# Design review: a helical minibinder against cephalosporin hydroxylase

This site on cephalosporin hydroxylase, from the Terrabacteria group, asks one small protein to satisfy several kinds of chemistry. A helical stretch mixes arginines with hydrophobic side chains, one exposed loop is strongly acidic, and another is largely nonpolar. The binder has 89 residues and meets these surfaces with two helices joined by a loop.

Target sequence: MPSDALKKTIIEQFQRLYYYSSQQTWRETYYRGCHVYKSPTDLWIYQEIVNEVGPSLIIESGTNRGGSAYFLADLCETIGKGKVVTIDVEEFPDRPIHDRIKYLVGRSVDSEVIREVEKLLPLDGGPVMVILDSDHSAENVAAELEVYSNIVTPNSYLIVEDTNICGNPVMPNLVSGPMEAVAAFLSVTSDFVIDKSREKFMLTFNPSGYLRKCSLS

Starting binder sequence: GKSKEEQIKELEEKMNKELGEAQKEYKENHLLKYKEKKKDWKSSPEGKKDPKLLAKLQAEHEKNEKESGKKQADIYEKYLELKFEVESQ

Modelled complex:
């Protein structure tokens, strides 16, 4: 086994190579022909989480062209339960149609959007999972964490995408982004822990971004 | 002379500077302008919100983003080759 320092170097170098080779990698990642713009290793982690949690509702900010919502909706179909609500300020007419997807247009932190999301919460208290993948400024992510952390159910996940930017390890000249927002959030709450086991494939766009909500016992 | 470790560090610093300049150029010349034009389109009266204009803005944005990504990939590849040459000596 290589040393811990050598492993870290190999992982960092591959993550940077993968990210900057975007024209061959994450910009060319598809699910059933729809662009996803995520790492395939993170998509596989999503399917493991969905299978383990069995969410009644998955909330996603950052719909883009809908590829990840399509992927998540098919996962819900496979486990036989759950719906996806996906939120974006942009509209695209060519987003996939799926019975388990509801598209909302607006800012994820606007009261109008929040009220629509609240109408979709499972009445029986079933599990709710959240994915934050919209504006990657630390300010926006912090606002989303404040709103949606209360909606995530115990033993489910709040996933913060693109924690790898702002020097973690890519785009080191950006100042403050999702990783910094996560760190600030965790400094003032004990309701969530970072689940590092979800980084087991070594390639991830979400280092420290897989937050599990603690049980209430 | 400089050690291999010092040479690698200097190349990394130069790469990060070039990547930062490319990221700043994309933000200032394309991204902020796209966001402003999109905001103006959303503020248009309902009868004047032309969906073909929005599609054109989105296509132009996608083209500019792809070009910036290629420039950054070229910068990364350049410095990866230079670092490999240092390591090979």
């Amino acid at each position: 086994m290589p040393s811990d320092a050598l492993k870290k170097t190999i992982i960092e170098q591959f993550q940077r190579l993968y990210y900057y080779s975007s024209q061959q990698t994450w910009r060319e990642t598809y699910y059933r022909g729809c662009h996803v713009y995520k790492s395939p290793t993170d998509l596989w982690i999503y399917q493991e989480i969905v299978n383990e949690v069995g969410p009644s509702l998955i909330i996603e900010s950052g719909t883009n062209r809908g590829g990840s919502a399509y992927f998540l909706a098919d996962l819900c179909e496979t486990i036989g339960k759950g719906k996806v609500v996906t939120i974006d300020v942009e509209e695209f007419p060519d987003r996939p149609i799926h019975d388990r997807i509801k598209y909302l247009v607006g800012r994820s932190v606007d009261s109008e959007v929040i009220r629509e999301v609240e109408k979709l919460l499972p009445l029986d208290g079933g599990p709710v999972m959240v994915i934050l993948d919209s504006d990657h400024s630390a300010e926006n992510v912090a606002a989303e964490l404040e709103v949606y952390s209360n909606i995530v159910t115990p033993n489910s996940y709040l996933i913060v995408e693109d924690t790898n930017i702002c020097g973690n390890p890519v785009m080191p000249n950006l100042v403050s982004g999702p990783m910094e927002a996560v760190a600030a959030f965790l400094s003032v709450t004990s309701d969530f822990v970072i689940d590092k086991s979800r980084e087991k494939f070594m390639l991830t766009f979400n280092p420290s971004g897989y937050l599990r909500k603690c049980s209430l016992s | 002379g400089k050690s291999k470790e010092e040479q690698i560090k200097e190349l990394e610093e130069k790469m990060n500077k070039e990547l930062g300049e490319a990221q700043k150029e994309y933000k200032e010349n394309h991204l902020l302008k796209y966001k402003e034009k999109k905001k103006d389109w959303k503020s248009s009266p309902e009868g004047k919100k032309d969906p073909k204009l929005l599609a054109k803005l989105q296509a132009e944005h996608e083209k500019n983003e792809k070009e910036s990504g290629k420039k950054q990939a070229d910068i990364y590849e350049k410095y990866l080759e230079l670092k490999f040459e240092v390591e090979s000596q």

All structures here are predicted, and every binding outcome is computed from them rather than measured. Each replacement is made in the binder, and each variant is built on and compared with the current lead, initially the starting design.

## 1. p.Lys38Tyr and p.Ala55Lys

Binder Lys38, in the first helix, lies against target Glu90 and forms a salt bridge with it. Ala55, in the second helix, has no stable contact. On this prediction, the two replacements would make binding much stronger, and the variant becomes the current lead.

Tyr38 still rests against Glu90 and hydrogen-bonds to the backbone of target Glu91, while Lys55 pairs with target Asp94. Binder Tyr34, Trp41 and Leu54 also settle against these glutamates, although Gln58 loses its hydrogen bond to Glu90. The acidic loop appears to benefit from broader coverage, but the credit cannot be divided between the replacements.

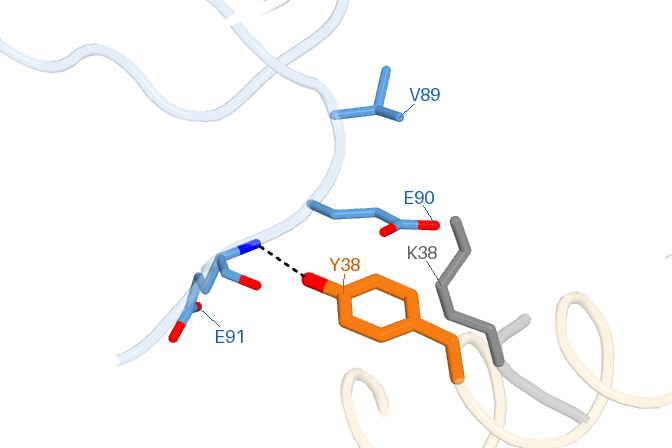
The p.Lys38Tyr replacement beside target Val89, Glu90 and Glu91, with the old side chain in gray, the new one in orange and target residues in blue. In every panel, a dashed line is a polar contact in that particular model; the description keeps to bonds found in a majority of the models.

## 2. p.Glu12Gln and p.Trp41Arg

Both positions are in the first helix, where Glu12 forms a salt bridge with target Arg16 and Trp41 leans on target Glu91. The variant's predicted binding falls far below that of the current lead, which stays in place.

Neither new residue holds a steady contact. Glutamine lacks the charge for a salt bridge, and arginine, though complementary to the acidic loop, does not take over the contact made by the broad indole ring. Either loss, or both, could account for the drop.

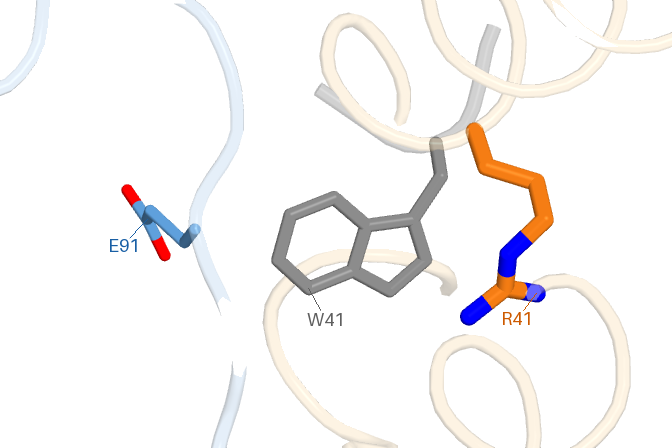
The p.Trp41Arg replacement beside target Glu91.

## 3. p.Leu54Tyr and p.Glu67Lys

In the second helix, Leu54 sits against target Glu91, and Glu67 only grazes target Gln23. The prediction flags a possible affinity loss, so neither replacement is kept.

Tyr54 hydrogen-bonds to target Glu90 and touches Glu91 and Pro93, while Lys67 makes no lasting contact. Binder Tyr38 and Gln58 find new hydrogen bonds, but Trp41 and Gln58 lose their hold on Glu91, and Lys66 stops resting against target Gln23. The larger ring may disturb its neighbors, although the charge reversal at 67 could also contribute.

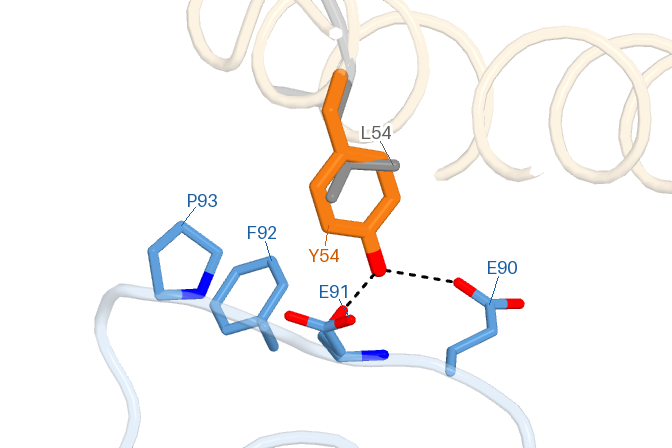
The p.Leu54Tyr replacement beside target Glu90, Glu91, Phe92 and Pro93.

## 4. p.Glu28Asp and p.Lys33Pro

Glu28 and Lys33 lie in the first helix, and neither engages the target. Given these replacements, the model would expect binding that is essentially unaltered, and the current lead stands.

Asp28 and Pro33 likewise stay clear of the target. Proline usually strains a helix, so this result should not be read as evidence that it is harmless to folding.

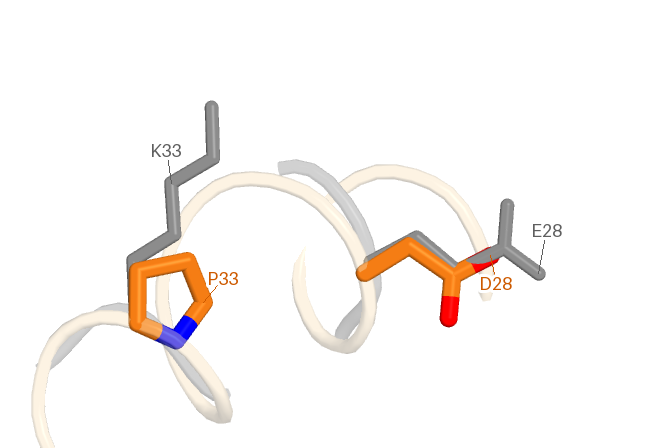
The p.Glu28Asp and p.Lys33Pro replacements, with no target residue near enough to draw.

## 5. p.Lys9Ala and p.Lys39Glu

These two first-helix lysines have no regular partner on the target. On this prediction, replacing them would make little difference to binding, and the variant is set aside.

Neither new side chain gains a partner, and binder Lys66 loses its side contact with target Gln23. The shift toward negative charge is tolerated, probably because it occurs outside the interface.

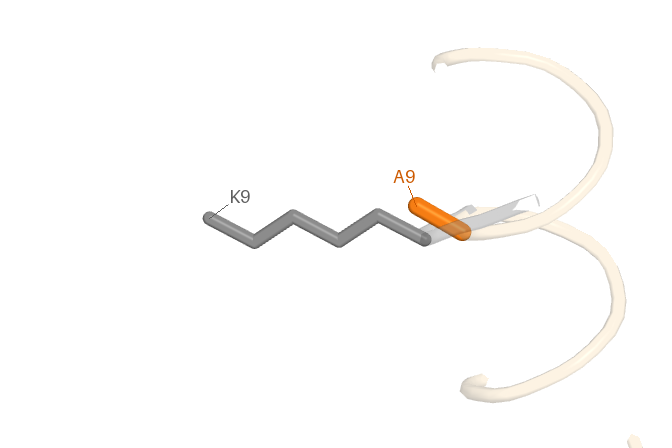
The p.Lys9Ala replacement, with no target residue near enough to draw.

## 6. p.Lys48Arg

Lys48 sits in the loop between the binder's helices without a stable target contact. The variant's modelled binding parallels that of the current lead, which is retained.

Arg48 keeps the positive charge and is equally unengaged, so its extra hydrogen-bonding capacity apparently goes unused.

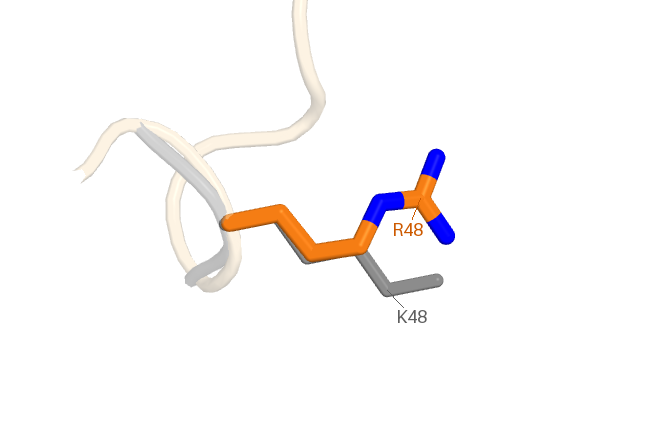
The p.Lys48Arg replacement, with no target residue near enough to draw.

## 7. p.Lys49Arg

The next loop residue, Lys49, also lacks a consistent target contact. The computed result suggests no real change in affinity, and the replacement is not carried forward.

Arg49 is in the vicinity of target Glu91 but forms no steady pair with it. Binder Lys66 again loses its side contact with target Gln23, which suggests that this contact matters little.

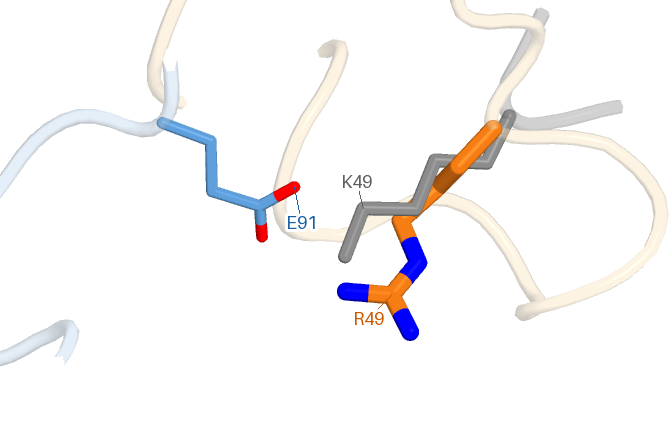
The p.Lys49Arg replacement near target Glu91.

## 8. p.Gln23Tyr and p.Ala73Gly

The binder's own Gln23, in the first helix, rests against target Met171. Ala73, in the second, brushes target Tyr20. Given this pair, the model would expect improved binding, and the variant becomes the current lead.

Tyr23 spans both Met171 and Leu174 of the target, while Gly73 remains only marginally in touch with Tyr20. The gain comes despite losses that include the hydrogen bond from the backbone of binder Asn16 to target Asn173. An aromatic ring covering two nonpolar side chains is a plausible cause, but the glycine may contribute too.

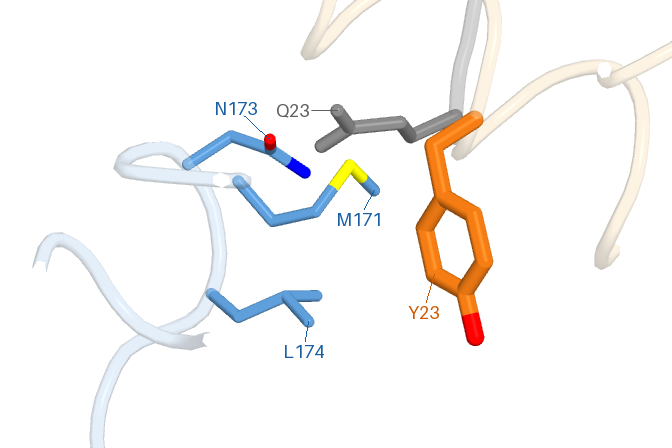
The p.Gln23Tyr replacement beside target Met171, Asn173 and Leu174.

## 9. p.Glu65Gln and p.Gly73Ala

In the second helix, Glu65 lies along target Arg27 and forms a salt bridge with it, while Gly73 skims target Tyr20. On this prediction, the replacements would make binding weaker, so the current lead is unchanged.

Gln65 makes only slight contact with Arg27, and the restored Ala73 is as peripheral as the glycine. Binder Lys83 also comes near the like-charged target Arg16. The lost salt bridge is the likeliest explanation, though this variant does not isolate it.

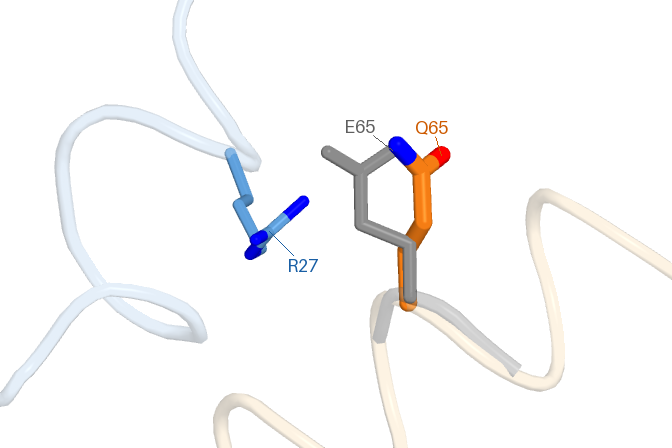
The p.Glu65Gln replacement beside target Arg27.

## 10. p.Phe84His

Phe84, near the end of the second helix, has no sustained contact with the target. The variant is predicted to bind about as well as the current lead and is not adopted.

His84 makes no contact either, so the interface seems indifferent to the more polar ring.

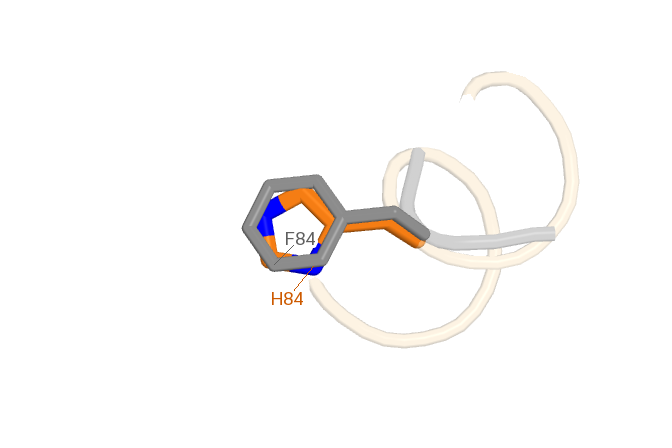
The p.Phe84His replacement, with no target residue near enough to draw.

## 11. p.Tyr38Phe and p.Lys70Asp

Binder Tyr38 rests on target Glu90 and hydrogen-bonds to the Glu91 backbone. Lys70, in the second helix, lies against target Gln23. The model flags a possible loss of affinity, and the current lead keeps both residues.

Phe38 touches target Val89 and Glu90 but has no hydroxyl for the hydrogen bond. The Trp41 contact with target Glu91 and the Lys55 salt bridge with target Asp94 also disappear. Asp70 still touches Gln23. The hydroxyl may help position the binder along the acidic loop, though the charge reversal at 70 cannot be excluded.

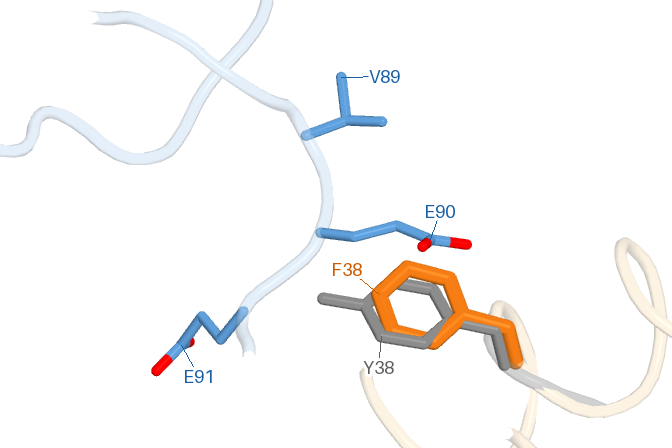
The p.Tyr38Phe replacement beside target Val89, Glu90 and Glu91.

## 12. p.Leu19Ile

Leu19, in the first helix, sits against target Tyr20. Given isoleucine here, the model would expect improved binding, and this variant takes over as the current lead.

Ile19 keeps the Tyr20 contact and also reaches target Met171, and the backbone of binder Asn16 regains its hydrogen bond to target Asn173. This lone replacement earns the credit. Since the two side chains are isomers, the benefit probably comes from shape, with branching nearer the backbone fitting better between the target's helix and nonpolar loop.

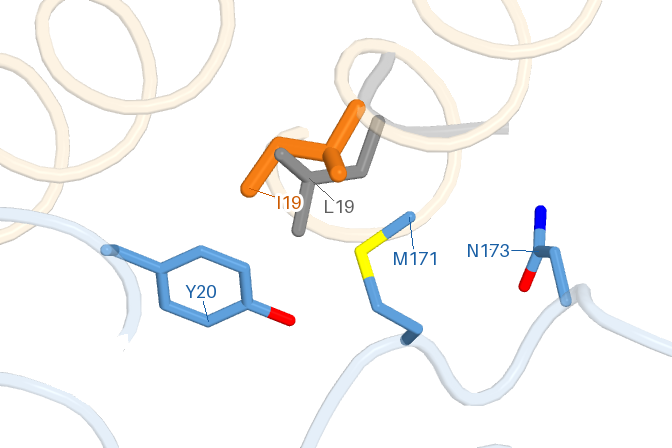
The p.Leu19Ile replacement beside target Tyr20, Met171 and Asn173.

## 13. p.Gln58Leu

Gln58, in the second helix, hydrogen-bonds to the backbone of target Glu91 and touches target Phe92. On this prediction, leucine would leave binding about the same, so glutamine stays.

Leu58 gives up the hydrogen bond and lies against target Phe92 and Pro93, while binder Leu54 loses contact with Glu91. The added nonpolar contact appears to offset the losses.

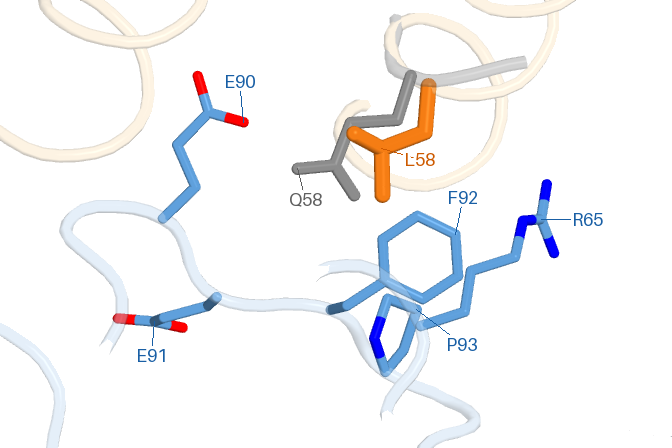
The p.Gln58Leu replacement among target Arg65, Glu90, Glu91, Phe92 and Pro93.

## 14. p.Glu62Leu and p.Tyr76Trp

In the second helix, Glu62 forms a salt bridge with target Arg65, and Tyr76 nestles against target Arg16, Leu17 and Tyr20. The variant underperforms the current lead in predicted binding and is dropped.

Leu62 only grazes target His35, Tyr37 and Arg65, whereas Trp76 keeps all of the tyrosine's partners. Elsewhere, the backbone of binder Gln58 gains a hydrogen bond to target Arg65, Lys55 leaves target Pro93, and Lys83 approaches target Arg16. The missing salt bridge is the more evident cause, but the bulkier ring may also carry a cost.

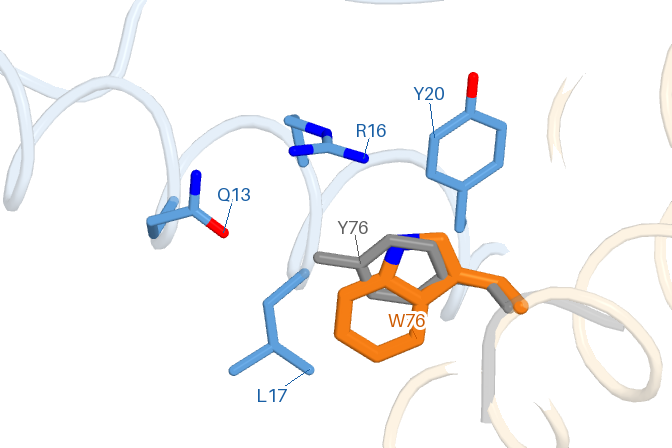
The p.Tyr76Trp replacement beside target Gln13, Arg16, Leu17 and Tyr20.

## 15. p.Gly69Pro

Gly69, within the second helix, lightly touches target Tyr20, Ser22, Gln23 and Arg27. The prediction flags a possible affinity loss, and glycine is retained.

Pro69 presses against Arg27, and binder Lys55 loses contact with target Pro93. These changes alone explain little. Proline adds bulk and lacks a backbone amide hydrogen, so it may distort the helix where it passes close to the target.

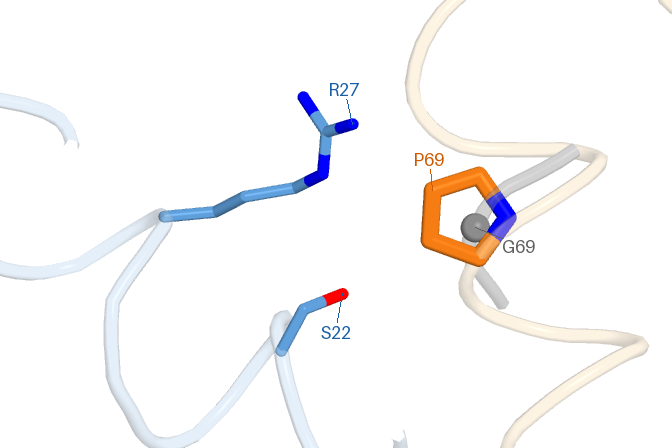
The p.Gly69Pro replacement beside target Ser22 and Arg27.

## The final design and what this target wants

The best design overall is variant 12, which carries p.Leu19Ile, p.Gln23Tyr, p.Lys38Tyr, p.Ala55Lys and p.Ala73Gly. It is predicted to bind far better than the starting design, and its interface is modelled with confidence.

Final binder sequence: GKSKEEQIKELEEKMNKEIGEAYKEYKENHLLKYKEKYKDWKSSPEGKKDPKLLKKLQAEHEKNEKESGKKQGDIYEKYLELKFEVESQ

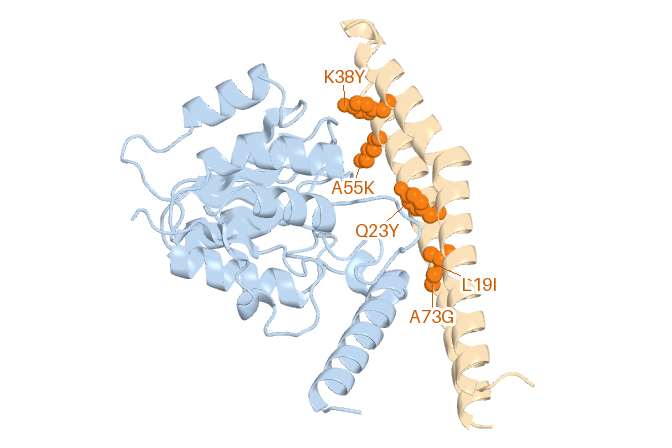
The whole final complex, with the target in pale blue, the binder in pale orange and side chains that differ from the start as orange spheres.

Along the target's acidic loop, from Glu90 to Asp94, the predictions favor broad side-chain coverage with well-placed polar groups. The binder supplies tyrosines at 34 and 38, tryptophan at 41 and leucine at 54, while lysines at 42 and 55 pair with target Glu91 and Asp94. Position 58 accepts glutamine or leucine.

Around target Tyr20, Met171 and Leu174, they favor fitted hydrophobic contact from isoleucine at binder position 19 and tyrosines at 23 and 76. They also favor keeping binder Glu12, Glu62 and Glu65 opposite target Arg16, Arg65 and Arg27, respectively. Every variant that neutralized one of these glutamates has weaker predicted binding, although each carries a second replacement.

The predictions argue against proline at binder position 69 and, less directly, against arginine at 41, phenylalanine at 38 and tyrosine at 54. The replacements tried outside the interface, including those in the binder's connecting loop, bring no predicted gain.